Fitting a minibinder to a nucleoside deaminase

How does a small protein hold on to a surface that is greasy in some places and charged in others? The site on this nucleoside deaminase from a Bacteroidales bacterium mixes methionines, leucines and prolines with acidic side chains and exposed backbone. A binder has to cover the nonpolar parts while leaving the polar groups with partners or with water.

Target sequence: MLNSNEVYIKKSETIATGKGMCLSAGAVMVYKDKEIYATASQTLEEDDPTAHAAVIAIRKTRVLQHAFLLNDYELYLSEKPCPMCLTAIEQAKIKKLHYVEKQKIKYMELSREDLMNSYSLWEF

Starting binder, 66 residues: QTAAEAEREDRFLQNFHIEMIMSLEETLAVARRRGKPRLVGNTNFYIGLNERQLAAVRARRAERAQ

A model of the two together, with the target as the first chain:
């Protein structure tokens, strides 16, 4: 039996148009265990390198829910977010991020400090 | 802002721009394979912006290290 996180991750993977790249990922936005919006990246369809699934999900959720800050929402991604997407997620104040990396479900409670640390500095 | 704080922020920005370029290069490769010239152009534009910012960050870090 799948728990709620596994259900939403599976949906994000089903919606995705490809594997291994954020440009072809799927995203599911959730509020209190209810799916609010689900989408694939639209990069190819819109000729827009910024039209990633996470960005679209944030924009559509803001419209549908009449809200700018999404701090009580959870986002489920079929891929590890690229730097653009991760920054957009943090700016929307979405604290709970679930994503797939190397076929494993990962969880991050996202903060500005976590964003700063996500780009490790190997040059020490 | 202290020199240590400025250096920490510039390390973040350097890594941010490097990873953005890598991600955009993936998009560029797909756009070329799919014959999407508008996406190729738009993606190259964003790569160029990130390359200019990366160069500026590297110059700033090098100056601080002297």
């Amino acid at each position: 039996m799948l728990n709620s996180n596994e259900v939403y991750i599976k949906k994000s993977e089903t919606i995705a148009t490809g594997k291994g790249m954020c440009l072809s990922a799927g995203a599911v936005m959730v509020y209190k265990d209810k799916e609010i919006y689900a989408t694939a990246s639209q990069t190819l369809e819109e000729d827009d390198p910024t039209a990633h699934a996470a960005v679209i999900a944030i924009r559509k959720t803001r419209v549908l829910q009449h809200a700018f800050l999404l701090n009580d929402y959870e986002l489920y991604l079929s891929e590890k977010p690229c730097p653009m997407c991760l920054t957009a997620i943090e700016q929307a104040k979405i604290k709970k991020l679930h994503y797939v990396e190397k076929q494993k479900i990962k969880y991050m409670e996202l903060s500005r400090e976590d964003l700063m640390n996500s780009y490790s500095l190997w040059e020490f | 802002q202290t020199a240590a704080e400025a250096e920490r922020e510039d390390r973040f920005l350097q890594n941010f721009h490097i990873e953005m370029i890598m991600s955009l290069e993936e998009t560029l490769a797909v756009a070329r394979r799919r014959g999407k010239p508008r996406l190729v152009g738009n993606t190259n534009f964003y790569i160029g912006l990130n390359e200019r910012q990366l160069a500026a960050v590297r110059a700033r870090r090098a100056e601080r290290a002297q």

The binder has two helices joined by a loop. Its first helix runs past the target's Tyr119, Pro83 and Met21, while its loop and second helix meet the stretch from Thr43 to Thr50. All structures and effects described here are computed, not measured. Each design edits the incumbent, the best binder so far, and is compared with it.

Design 1. Compared with the incumbent, does the R52D version bind the target better? Prediction: No, binding declines sharply. The binder's Arg52, in the second helix, has no steady contact with the target, yet with aspartate there the binder has no reliable placement. The contacts do not explain this, though reversing a charge could disturb the helix or disfavor approach to an acidic surface.

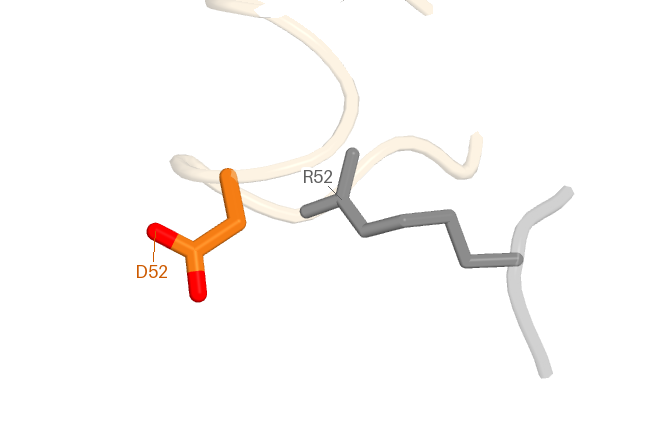
R52D laid onto the earlier design's pose, with the old side chain gray and the new one orange; target residues, blue in these close-ups, are too distant to appear. Each close-up shows one of several predicted models, with close polar atoms joined by dashes; the text goes by what most predictions agree on, which may be fewer bonds.

Design 2. Would the N42R variant bind the target more weakly than the incumbent, or more strongly? Prediction: More strongly, most likely. In the binder's second helix, Asn42 hydrogen-bonds to the backbone of the target's Asp47 and rests against Pro49. Arginine does both too, so the gain may come from its longer reach or from positive charge near an acidic loop, although no salt bridge appears. N42R is carried forward.

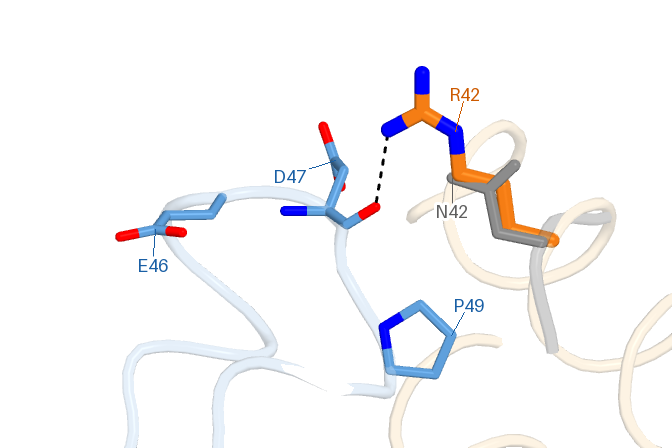
N42R beside the target's Glu46, Asp47 and Pro49.

Design 3. If the M20L/L39Y variant were built, would it beat the incumbent at binding? Prediction: Probably not; it would fall far short. The binder's Met20, in the first helix, covers the target's Pro83 and Met84. Its Leu39, in the second, nestles among the target's Thr43, Leu44, Asp47, Asp48 and Pro49. The variant finds no convincing pose. Tyrosine may be too large for that niche, or branched leucine may fit less well than flexible methionine; the pair leaves this open.

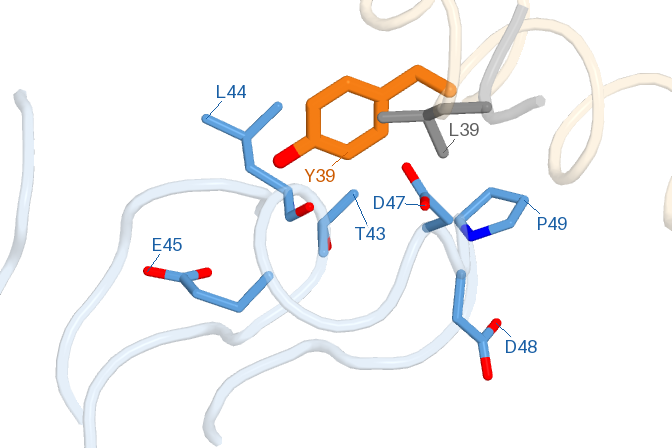
L39Y laid onto the earlier pose, with the target's Thr43, Leu44, Asp47, Asp48 and Pro49.

Design 4. How would you describe the impact of E19D/K36E on binding? Prediction: Strongly negative, most likely. The binder's Glu19, in the first helix, lies against the target's Pro83. Its loop residue Lys36 touches the target's Leu44, hydrogen-bonds to that residue's backbone and forms a salt bridge with Asp47. Aspartate shortens the first side chain, and glutamate puts like charge near Asp47. Either could explain why the docking becomes uncertain.

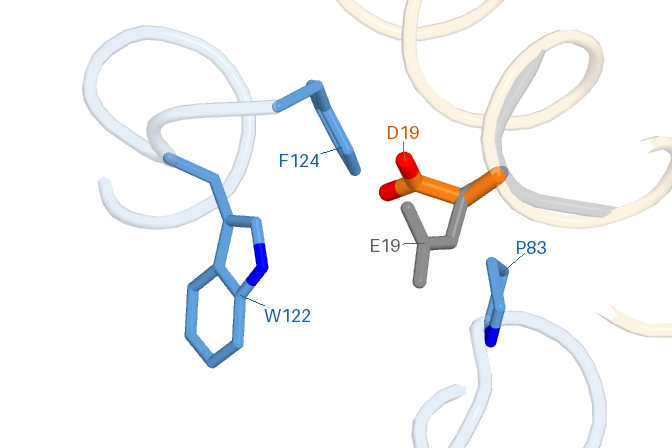
E19D laid onto the earlier pose, with the target's Pro83, Trp122 and Phe124.

Design 5. Does the N44L version improve on the incumbent's binding? Prediction: No, binding is on a par. Neither asparagine nor leucine at this position in the binder's second helix keeps in contact with the target. A greasier side chain presumably gains little with no target surface to cover. The incumbent keeps Asn44.

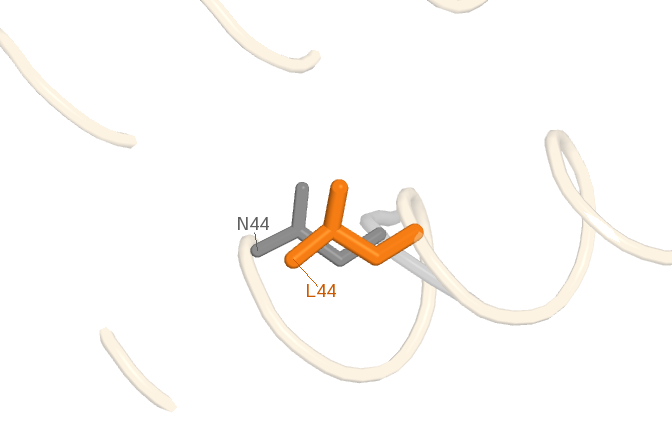
N44L, with no target residue near enough to draw.

Design 6. Would the N15F/F16Y variant bind more weakly or more strongly? Prediction: More weakly, most likely. In the binder's first helix, Asn15 only grazes the target's Tyr119 and Trp122, whereas phenylalanine presses against both. At position 16, tyrosine keeps phenylalanine's contacts with the target's Pro83 and Tyr119. More contact is therefore no guarantee of a better fit. The new ring might crowd its neighbors, or the new hydroxyl might be costly to bury.

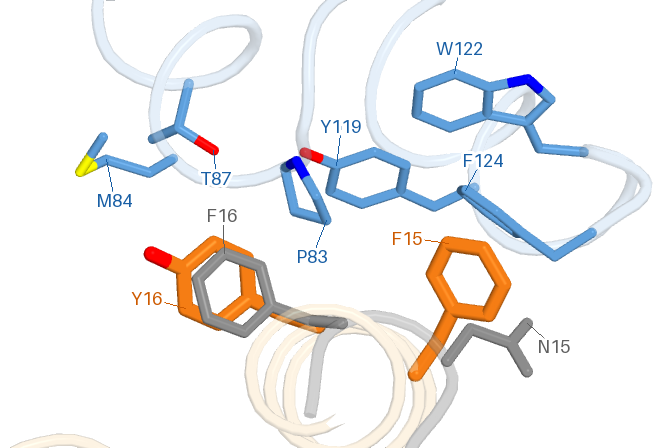
N15F/F16Y near the target's Pro83, Met84, Thr87, Tyr119, Trp122 and Phe124.

Design 7. Once built, would the N15T/K36E variant outdo the incumbent? Prediction: Probably not; it would trail by a wide margin. Threonine replaces the binder's Asn15, which lightly brushes the target's Tyr119 and Trp122, and glutamate again replaces the lysine paired with the target's Asp47. No dependable pose emerges. Two large drops now share K36E, which makes charge repulsion a reasonable suspect, although neither design isolates it.

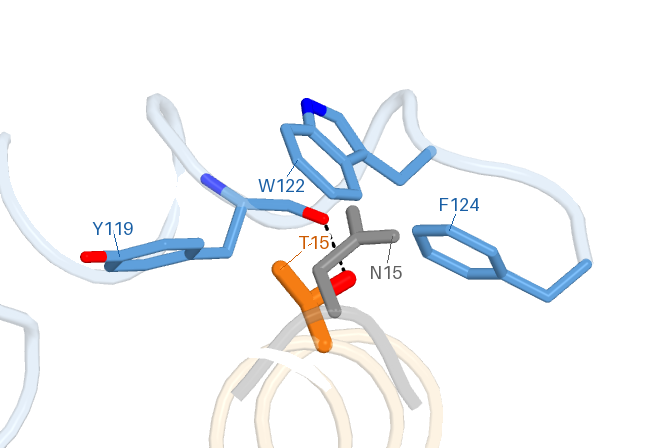
N15T beside the target's Tyr119, Trp122 and Phe124.

Design 8. What impact does R42L have on binding? Prediction: Negative, most likely. Leucine still leans on the target's Pro49, but its side chain cannot supply the hydrogen bond to the Asp47 backbone, and the positive charge goes too. Elsewhere, the binder's Asn15 settles against the target's Trp122 without making up the difference. Nonpolar contact alone seems insufficient at position 42.

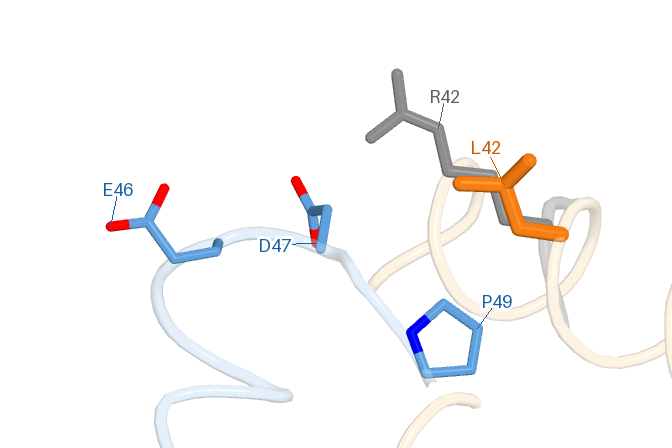
R42L beside the target's Glu46, Asp47 and Pro49.

Design 9. Set against the incumbent, does the V30F version show improved binding? Prediction: No, binding declines. The binder's Val30, late in the first helix, sits on the target's Met21, Leu23 and Leu44. Phenylalanine reaches the same residues, but the binder's Glu26 loses touch with Met21. The ring suits this greasy patch chemically, so its bulk is the likelier problem, perhaps nudging the helix away.

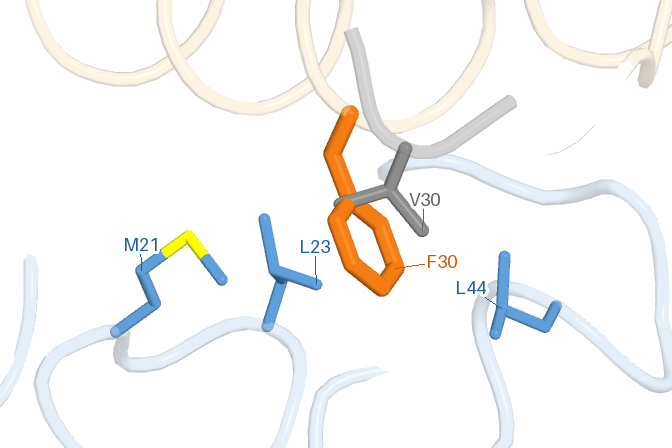
V30F with the target's Met21, Leu23 and Leu44.

Design 10. Would the R8K variant be the weaker binder or the stronger? Prediction: Probably neither; they are roughly equal. Early in the binder's first helix, Arg8 lies along the target's Met116 and hydrogen-bonds to Asn117. Lysine keeps the Met116 contact and exchanges the hydrogen bond for a salt bridge with Glu113. Either long, basic side chain apparently finds a polar partner here. Arg8 stays.

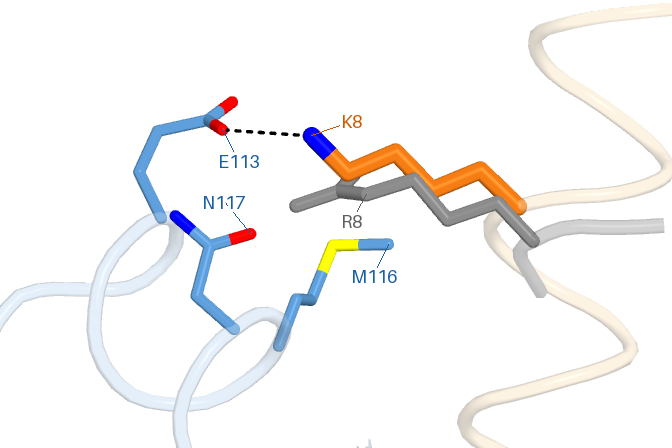
R8K with the target's Glu113, Met116 and Asn117.

Design 11. Assuming the E19S/T43M variant were made, would it beat the incumbent? Prediction: Probably not; it would fall well behind. The binder's Glu19 rests on the target's Pro83, and its Thr43, in the second helix, just skims Pro49. Serine offers less reach and methionine adds bulk, and the complex has no trustworthy arrangement. Both designs that shorten Glu19 fare badly, which hints that length matters, but each includes another edit.

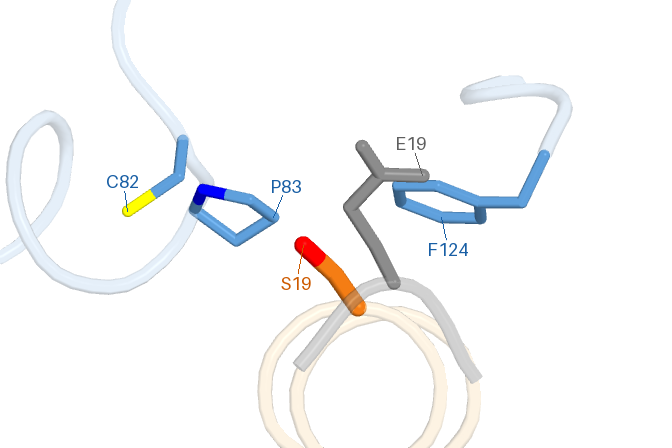
E19S with the target's Cys82, Pro83 and Phe124.

Design 12. How would you describe the effect of R42Y on binding? Prediction: Very negative, most likely. Like leucine, tyrosine keeps the contact with the target's Pro49 and loses the hydrogen bond to the Asp47 backbone. Its hydroxyl could donate such a bond, but the rigid ring probably cannot aim it there. Poorly placed bulk may explain why the drop is steeper than with leucine.

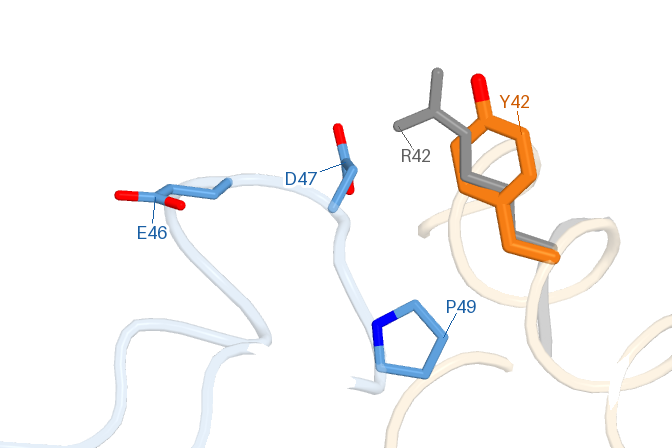
R42Y beside the target's Glu46, Asp47 and Pro49.

Design 13. Relative to the incumbent, does the F45Y/V57A version bind better? Prediction: Yes, binding improves. Both positions lie in the binder's second helix, and neither has a lasting target contact before or after. The changes appear on the first helix, where Arg11 now meets the target's Ser120 and Glu19 hydrogen-bonds to Tyr119. Alanine favors helices more than valine does, and tyrosine is more polar than phenylalanine, so the pair may subtly reseat the binder. Neither edit can be credited alone, and both are carried forward.

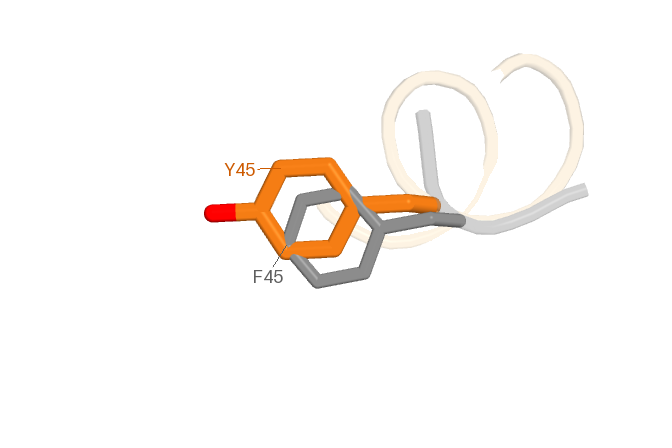
F45Y, with no target residue within drawing range.

Design 14. Would the F12Y/T27V variant bind more weakly than the new incumbent, or more strongly? Prediction: More weakly, most likely. The binder's Phe12, in the first helix, lies across the target's Leu115, Met116, Tyr119 and Ser120; tyrosine lets go of Ser120. Further along, Thr27 hardly reaches the target's Leu23 and Thr43, while valine sits against Leu23 and Pro49. The binder's Val30 meanwhile loses Leu23. Either an awkward hydroxyl or this reshuffled packing could be responsible.

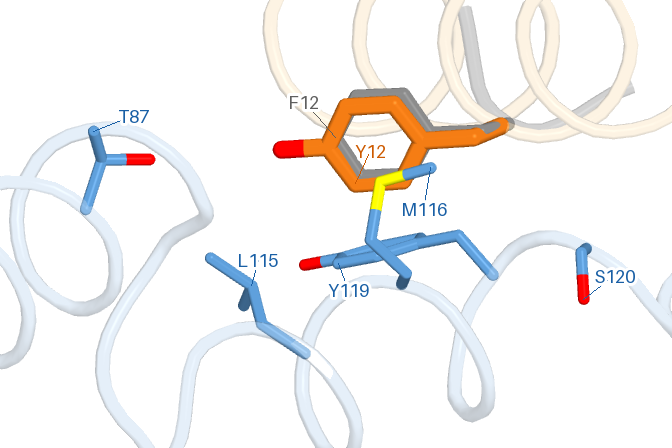
F12Y with the target's Thr87, Leu115, Met116, Tyr119 and Ser120.

Design 15. If built, would the L39D variant surpass the incumbent at binding? Prediction: Probably not; it would fall far short. The binder's Leu39 fills the niche formed by the target's Thr43, Leu44, Asp47, Asp48 and Pro49. Aspartate gives up nonpolar surface and brings negative charge toward two other aspartates, which plausibly explains why no credible pose remains. Acidic surroundings can evidently still frame a good seat for a hydrophobic residue.

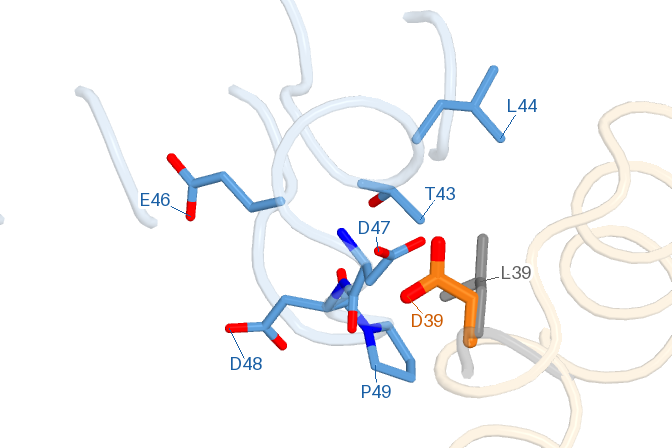
L39D laid onto the earlier pose, with the target's Thr43, Leu44, Asp47, Asp48 and Pro49.

Design 16. What is the impact of F12W/N15H on binding? Prediction: Negative, most likely. At binder position 12, tryptophan adds a hydrogen bond to the backbone of the target's Leu115 but loses Ser120. In this incumbent, Asn15 contacts the target's Tyr119 and Trp122 and hydrogen-bonds to both backbones. Histidine extends to Glu123 and Phe124 but keeps only the Trp122 bond. The Arg11 contact and Glu19 hydrogen bond gained in design 13 also vanish, suggesting that one or both larger side chains displace the helix.

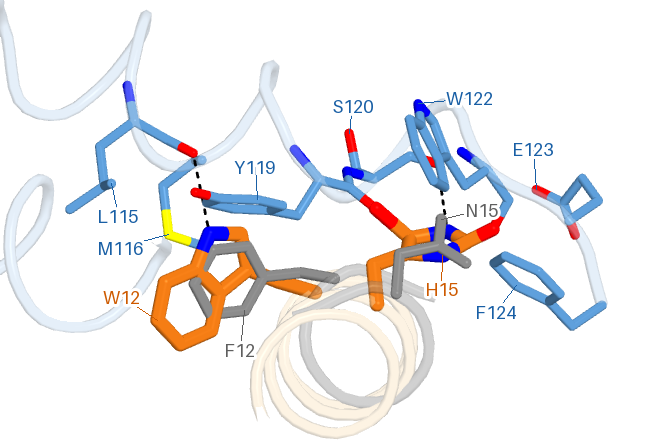
F12W/N15H with the target's Leu115, Met116, Tyr119, Ser120, Trp122, Glu123 and Phe124.

Design 17. Does the V30E version bind better than the incumbent does? Prediction: No, binding is about level. The binder's Val30 touches the target's Met21, Leu23 and Leu44, while glutamate retains only Leu44. The contacts do not explain why this costs so little. Perhaps the patch contributes modestly, and flexible glutamate can turn toward water where phenylalanine would crowd. Val30 stays.

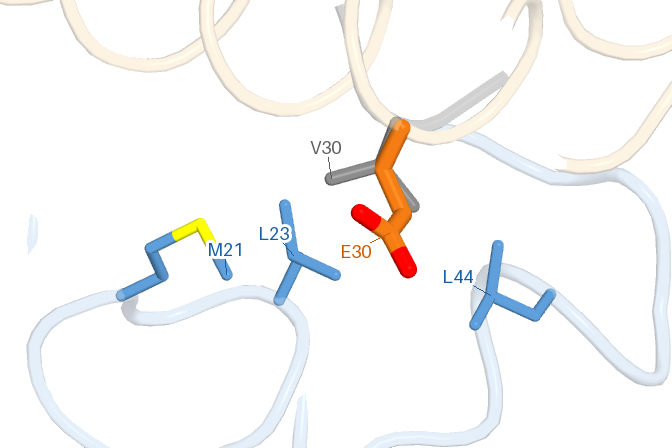
V30E with the target's Met21, Leu23 and Leu44.

The best binder overall is design 13, which carries N42R/F45Y/V57A. It is predicted to bind far better than the starting design, and its modelled interface is a confident one.

Final binder: QTAAEAEREDRFLQNFHIEMIMSLEETLAVARRRGKPRLVGRTNYYIGLNERQLAAARARRAERAQ

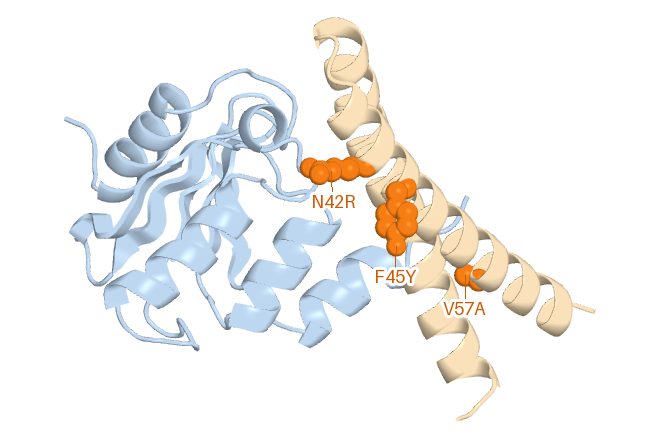
The whole final complex, with the target pale blue, the binder pale orange and the side chains that differ from the start as orange spheres.

What, then, does this target want? Around its acidic loop, the predictions favor hydrophobic leucine at binder position 39 and arginine at 42, which bonds to the Asp47 backbone while covering Pro49. Lys36 pairs with Asp47, and Arg38 and Tyr46 add packing. They disfavor aspartate at 39, leucine or tyrosine at 42 and, less certainly, glutamate at 36.

Along the first helix, the predictions favor keeping Phe12 against the target's helix from Leu115 to Ser120, with Phe16, Glu19 and Met20 over Pro83 and a small, polar Asn15 bonding to backbone. That advice is tentative, since these positions change only in paired edits. Position 8 accepts either arginine or lysine, and position 30 accepts valine or glutamate but does worse with a bulky ring. Arg61 completes the modelled interface with a salt bridge to the target's Glu123. Away from the contact surface, the predictions favor Tyr45 and Ala57 together and warn against aspartate at 52.